# Editing a minibinder against a DksA/TraR zinc finger protein

The target is the zinc finger DksA/TraR C4-type domain-containing protein from a Chloroflexota bacterium.

Target sequence: MRVKTENLQRELDQLKAQIGTLEKSLAEKPEYGLGTGAPAVTRWEMDHALLHQLKARKEKIEKRLSQEIDGGYGLCAQCGKPIHTDRLAVLPDARLCINCARIDSER

Starting binder sequence: SGKKKRLIRRLLRIARRLVRRARRRLRSGKGLSPFIIMYYKQAIKQLEADIIILENMDKSDADDDDIDKEALITLEAKIKKLENEINAQ

Computed backbone of the complex, before any changes:
């Protein structure tokens, strides 16, 4: 358990550094996205899409770290069985295994 | 619908094509800002992870009803978003 948390924290630290670097660069050179060659608007939009993507990834890792600290991460809240790792990779906030989620949606 | 396996295979084709396109754009390197390079690298990483999960779903002997619908819908949305962003270039 603690080894998994350390790996997630390491990835989180890397994302924070990448986000900080991008935010600083975008703030210091606003013309960088407007005058740097072929469609400057498209390049500026791409840089901000990257920032948004990194922030979304950071949020997912933060939620997963919160669940790991609580000690119940990855266990189905209904049946107590482990939630499949592929399901958690796609739905990091999942609280139910696939079987319990299917039954719950039918009610 | 009972056609989740067809959707999985379609998403696999799309995701694999997007990885190839993103890799080609990185190899050209011309006119790409460091931020755009980082975007393509992260998109490839995400797509490759999504491909592995889709392959696992496709290999399952489970009935179509046993395929994780919530995960599949989420994967579809993620891959279509990346497709739109990459094709805008």
């Amino acid at each position: 358990m603690r080894v998994k948390t350390e790996n997630l924290q390491r990835e989180l630290d890397q994302l924070k550094a990448q986000i900080g670097t991008l935010e600083k660069s975008l703030a210091e050179k606003p013309e960088y996205g407007l005058g740097t060659g072929a469609p400057a608007v498209t390049r500026w939009e791409m840089d901000h899409a990257l920032l948004h993507q990194l922030k979304a990834r950071k949020e997912k890792i933060e939620k997963r770290l919160s669940q790991e600290i609580d000690g119940g991460y990855g266990l189905c809240a209904q049946c107590g069985k482990p939630i499949h790792t592929d399901r958690l990779a796609v739905l990091p906030d999942a609280r139910l295994c696939i079987n319990c989620a299917r039954i719950d949606s039918e009610r | 619908s009972g056609k989740k396996k067809r959707l999985i295979r379609r998403l696999l084709r799309i995701a694999r094509r997007l990885v190839r396109r993103a890799r080609r754009r990185l190899r050209s390197g011309k006119g790409l800002s460091p931020f755009i390079i980082m975007y393509y690298k992260q998109a490839i990483k995400q797509l490759e992870a999504d491909i592995i999960i889709l392959e696992n779903m496709d290999k399952s002997d489970a009935d179509d009803d046993d395929i994780d619908k919530e995960a599949l819908i989420t994967l579809e949305a993620k891959i279509k978003k990346l497709e739109n962003e990459i094709n805008a270039q």

Every structure and binding outcome here comes from computation, not measurement.

## Step 1: I36M + Q42N

The I36M + Q42N variant is predicted to be a far better binder than the starting design and becomes the template, the design on which edits are made. Both positions lie in binder helix 2. Q42 only grazes target Q53, whereas the shorter N42 hydrogen-bonds to it. M36 sits more loosely than isoleucine against target R43 and M46, while binder F35 gains target L50 and binder Y39 gains target A49. The helix may be better seated, though neither edit can be credited alone.

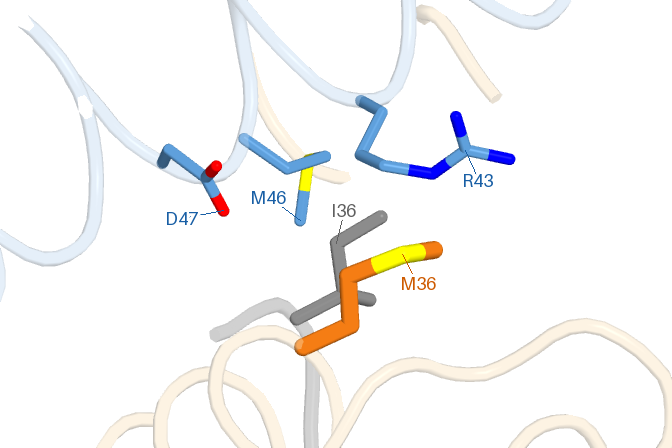
I36M beside target R43, M46 and D47, with the old side chain gray, the new one orange and target residues blue. Dashes in these pictures mark polar contacts in a single prediction; the text follows the consensus of the predictions, so the two can differ.

## Step 2: Y39L + T74Y

Relative to the template, Y39L + T74Y seems to strongly disfavor complex formation in the prediction, and is dropped. Binder Y39, in helix 2, lies across target M46, A49, L50 and Q53; binder T74, in helix 3, meets target V90 and L91. The variant cannot be placed reliably. Leucine may cover too little surface, or the new tyrosine may crowd its site.

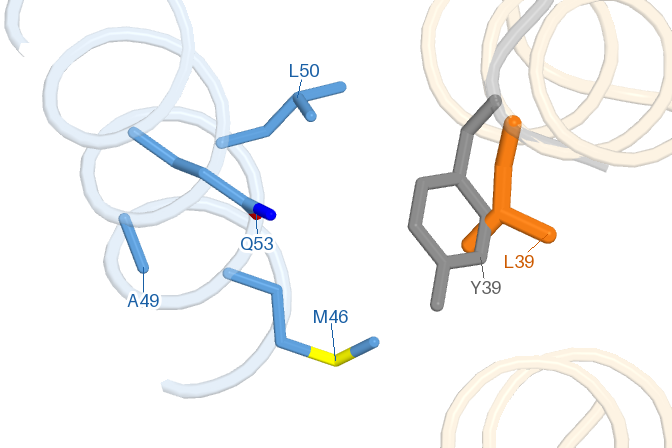
Y39L with target M46, A49, L50 and Q53.

## Step 3: D66Q + A71F

With D66Q + A71F applied, predicted binding is greatly reduced, so the template stays. Binder loop residue D66 forms a salt bridge with target R102, and A71 in helix 3 rests on target V90. No dependable arrangement emerges for the variant; lost charge and added bulk are both plausible causes.

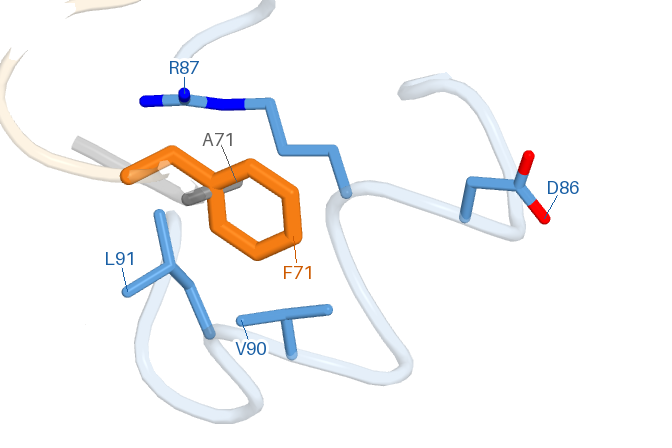
A71F overlaid on the template's pose, near target R87, V90 and L91.

## Step 4: N42Q + D68Q

The N42Q + D68Q variant is expected to perform far worse than the template and is discarded. It replaces the asparagine bonded to target Q53 and a loop aspartate that pairs with target R87 and touches I98. Glutamine cannot form that salt bridge, but the variant's uncertain placement leaves its contacts unknown.

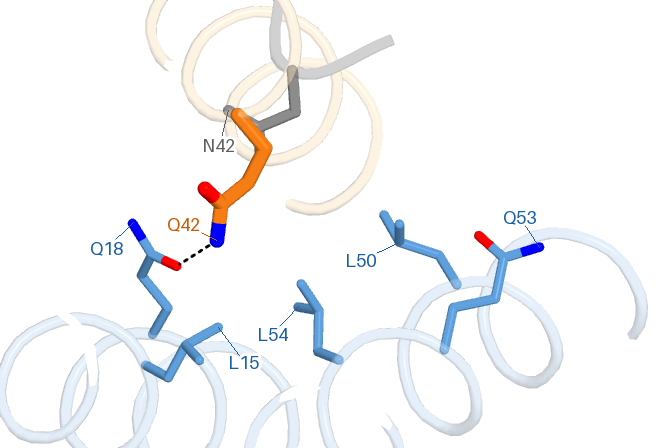
N42Q among target Q18, L50, Q53 and L54.

## Step 5: F35L + M36I

F35L + M36I gives a much worse predicted binder and is not kept. In binder helix 2, F35 spans target T21, L22, S25, D47 and L50; the smaller leucine misses T21 and L50. Although I36 leans on target R43, binder M38 loses target L50, and binder Y39 loses target A49 and Q53, suggesting a shifted helix.

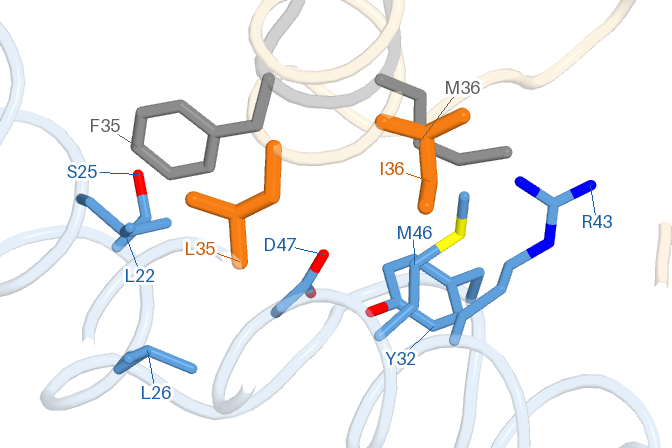
F35L + M36I with target L22, S25, R43, M46 and D47.

## Step 6: E70Q + L75V

In the model, E70Q + L75V appears to weigh heavily against complex formation, and the template stands. Within binder helix 3, E70 pairs with the positive charge of target R87, and L75 contacts target V90. Neutralizing one and shortening the other could loosen this patch, though there is no trustworthy geometry to confirm it.

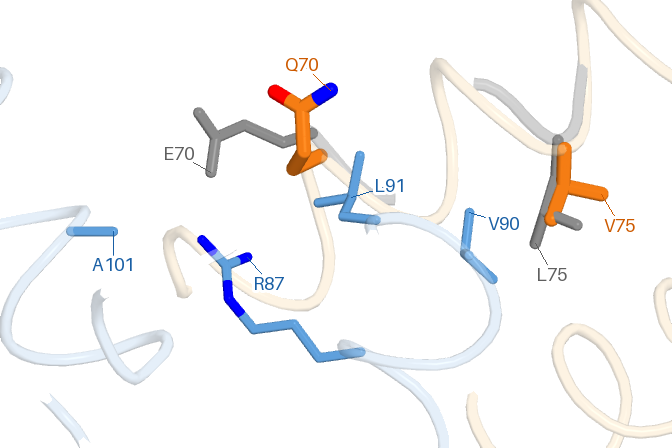
E70Q + L75V overlaid on the template's pose, near target R87, V90 and L91.

## Step 7: S33Y + Q89E

With S33Y + Q89E, binding is expected to fall sharply, and both loop edits are dropped. Binder S33 skims target D47, whereas Y33 lies against target R43; E89 keeps glutamine's contact with target M46. However, binder Y39 loses target A49 and Q53, and binder N42 loses its hydrogen bond. These indirect losses may outweigh the new contact.

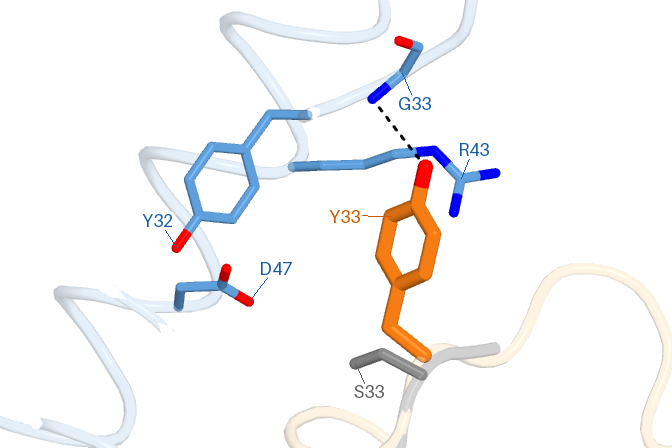
S33Y beside target Y32, G33, R43 and D47.

## Step 8: A43S + K78Q + K81P

The A43S + K78Q + K81P variant is predicted to perform better and becomes the template. In binder helix 2, serine's hydroxyl turns a glancing contact with target Q53 into a hydrogen bond. In helix 3, Q78 brushes target K60 and V90 where lysine has no stable partner, and P81 gives up lysine's contact with target H52. Binder E85 also approaches the like-charged target E45. The added bond is a plausible benefit, but the three edits are not separated.

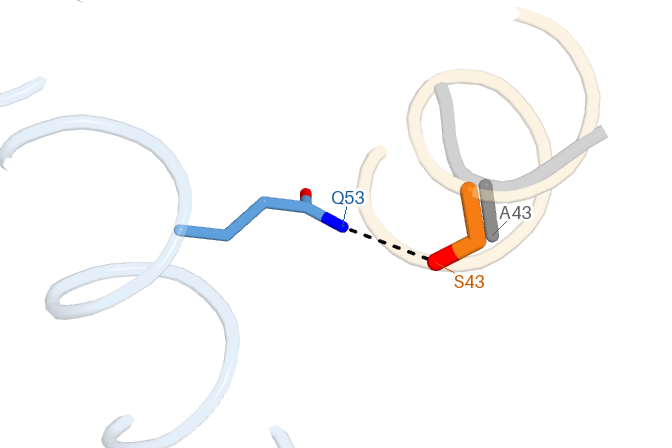
A43S next to target Q53.

## Step 9: M38Q + S43M + D66N

M38Q + S43M + D66N is modelled as a worse binder than the template and is set aside. In binder helix 2, Q38 keeps methionine's contact with target L50 but loses Q18, and M43 forfeits the hydrogen bond to target Q53. Neutral N66 only skims target I98 and R102. A regained backbone hydrogen bond between binder Y39 and target Q53 apparently cannot compensate.

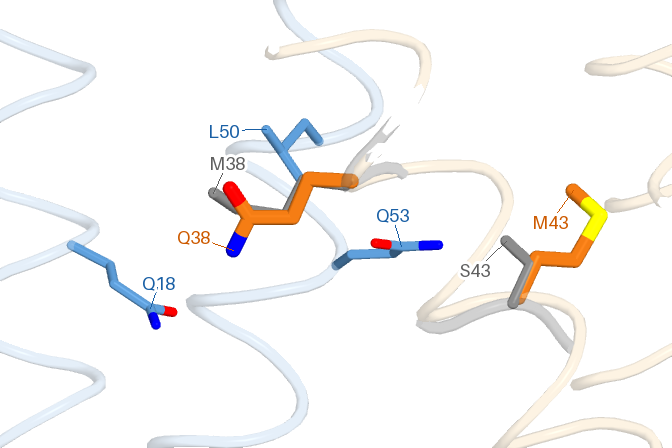
M38Q + S43M with target Q18, L50 and Q53.

## Step 10: Y40I + L82R + Q89N

Y40I + L82R + Q89N is predicted to disfavor complex formation, leaving the template unchanged. Binder Y40 in helix 2 and the terminal Q89 both contact target M46, which their smaller replacements no longer hold. In helix 3, R82 loses leucine's faint contact with target Q53. Reduced cover over the hydrophobic M46 may explain the decline.

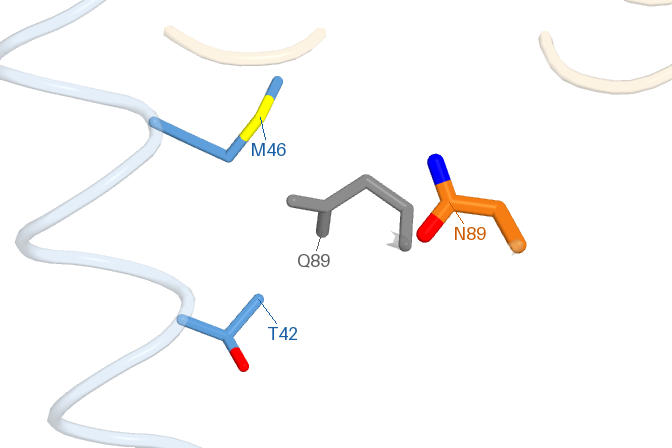
Q89N near target T42 and M46.

## Step 11: I53M + L82P

With I53M + L82P applied, computed binding is much reduced, and the pair is rejected. Binder M53, in helix 2, retains isoleucine's contacts with target D86 and V90 and adds A89. P82 has no lasting partner, and binder E85 leaves target A49. Proline may distort helix 3 here, although the template accommodates one at position 81.

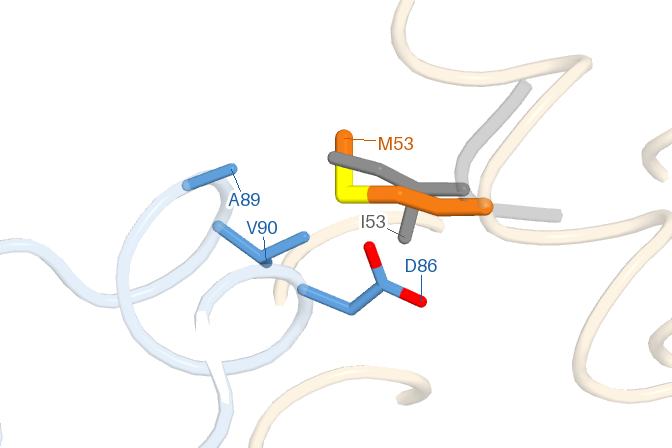
I53M against target D86, A89 and V90.

## Step 12: F35L + A71Y

The F35L + A71Y variant performs far worse in the prediction and is not adopted. Its placement is unreliable. The edits remove the binder's ring from target L22, S25 and L50 and introduce one where alanine meets target V90. As with A71F, crowding is possible but unproven.

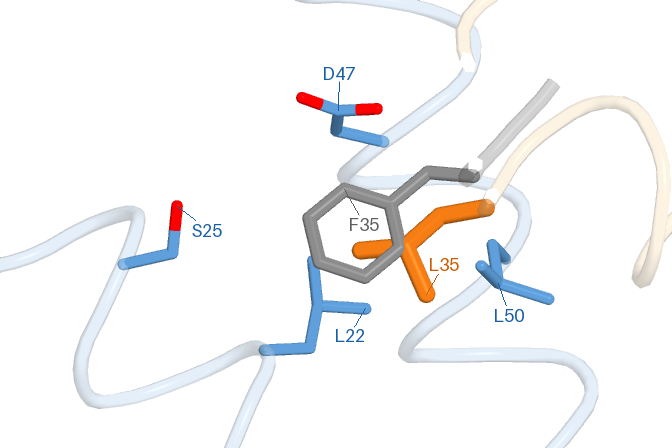
F35L overlaid on the template's pose, near target L22, S25, D47 and L50.

## Step 13: Y39E + N42S

Y39E + N42S yields a far worse predicted binder, so the template is retained. No convincing complex is modelled. Glutamate would bring charge to the nonpolar target M46, A49 and L50 that tyrosine covers, and serine may be too short to reproduce asparagine's bond to target Q53.

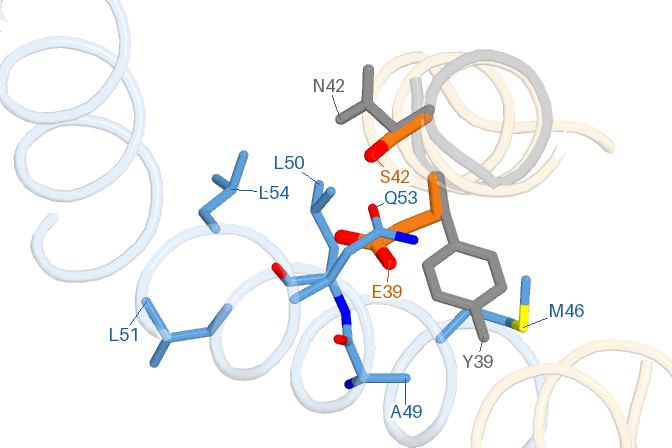
Y39E + N42S overlaid on the template's pose, near target M46, A49, L50 and Q53.

## Step 14: S43D + T74A

S43D + T74A seems to strongly disfavor the modelled complex and is dropped. Binder D43 still hydrogen-bonds to target Q53, but A74 scarcely reaches target V90 and L91, and binder E85 loses target A49. Thinner packing or the added charge could be responsible.

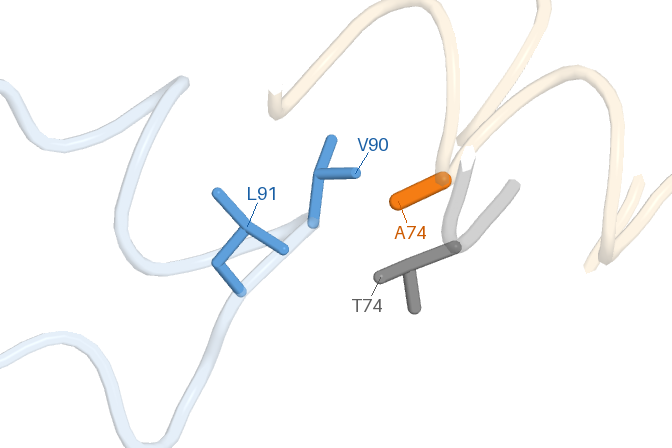
T74A beside target V90 and L91.

## Step 15: D65E + L82S + E85N

With D65E + L82S + E85N, predicted binding is roughly maintained, and the template stays. In the binder loop, position 65 goes from grazing target R102 to a backbone hydrogen bond with it. S82 loses a marginal contact with target Q53. N85 removes the like-charge pairing with target E45 but loosens contact with M46 and A49, so gains and losses may cancel.

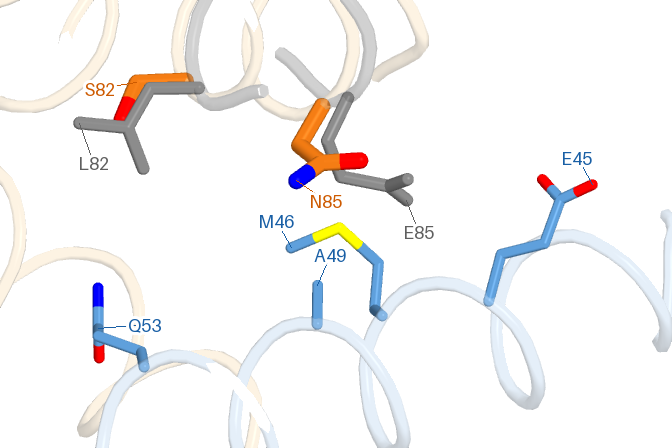
L82S + E85N with target E45, M46, A49 and Q53.

## Step 16: F35N + L82I

The F35N + L82I variant is expected to perform better than the template and replaces it. Binder N35 gives up target L22 and S25, keeps L50 and hydrogen-bonds to D47. I82 loses leucine's light touch on target Q53, binder M38 loses target Q18, and binder E85 no longer sits close to target E45. An amide offers the target's aspartate a bond that neither phenylalanine nor leucine can, which may explain the gain, though L82I could contribute.

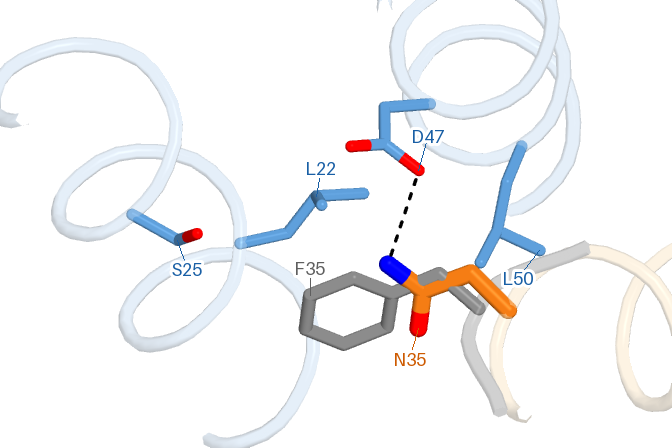
F35N with target L22, S25, D47 and L50.

## The resulting design

The best design carries F35N + I36M + Q42N + A43S + K78Q + K81P + L82I. It is predicted to bind far better than the start, with a confidently modelled interface.

Final sequence: SGKKKRLIRRLLRIARRLVRRARRRLRSGKGLSPNMIMYYKNSIKQLEADIIILENMDKSDADDDDIDKEALITLEAQIKPIENEINAQ

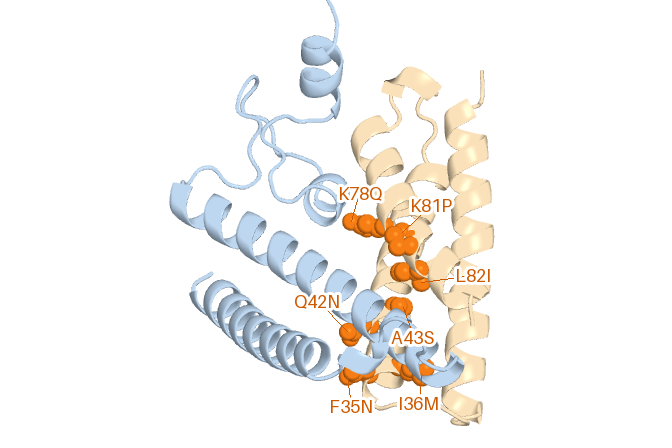
The final complex, with the target pale blue, the binder pale orange and side chains that differ from the start as orange spheres.

## What this target wants

The predictions favor a binder that engages two patches, though every preference is inferred from combined edits. Along target M46 to Q53, they favor an aromatic side chain at binder position 39 and short, neutral hydrogen-bonding groups nearby: N35 for target D47, and N42 and S43 for target Q53. Binder M36, M38 and Q89 add cover over target M46 and L50.

At the other patch, they favor acidic binder residues, D66 for target R102 and D68 and E70 for target R87. Binder I53, a small A71, T74 and L75 supply the packing around target V90.

Binder changes to avoid are neutralizing those acids, rings at 71 or 74, leucine at 35, proline at 82, and replacing Y39 or N42.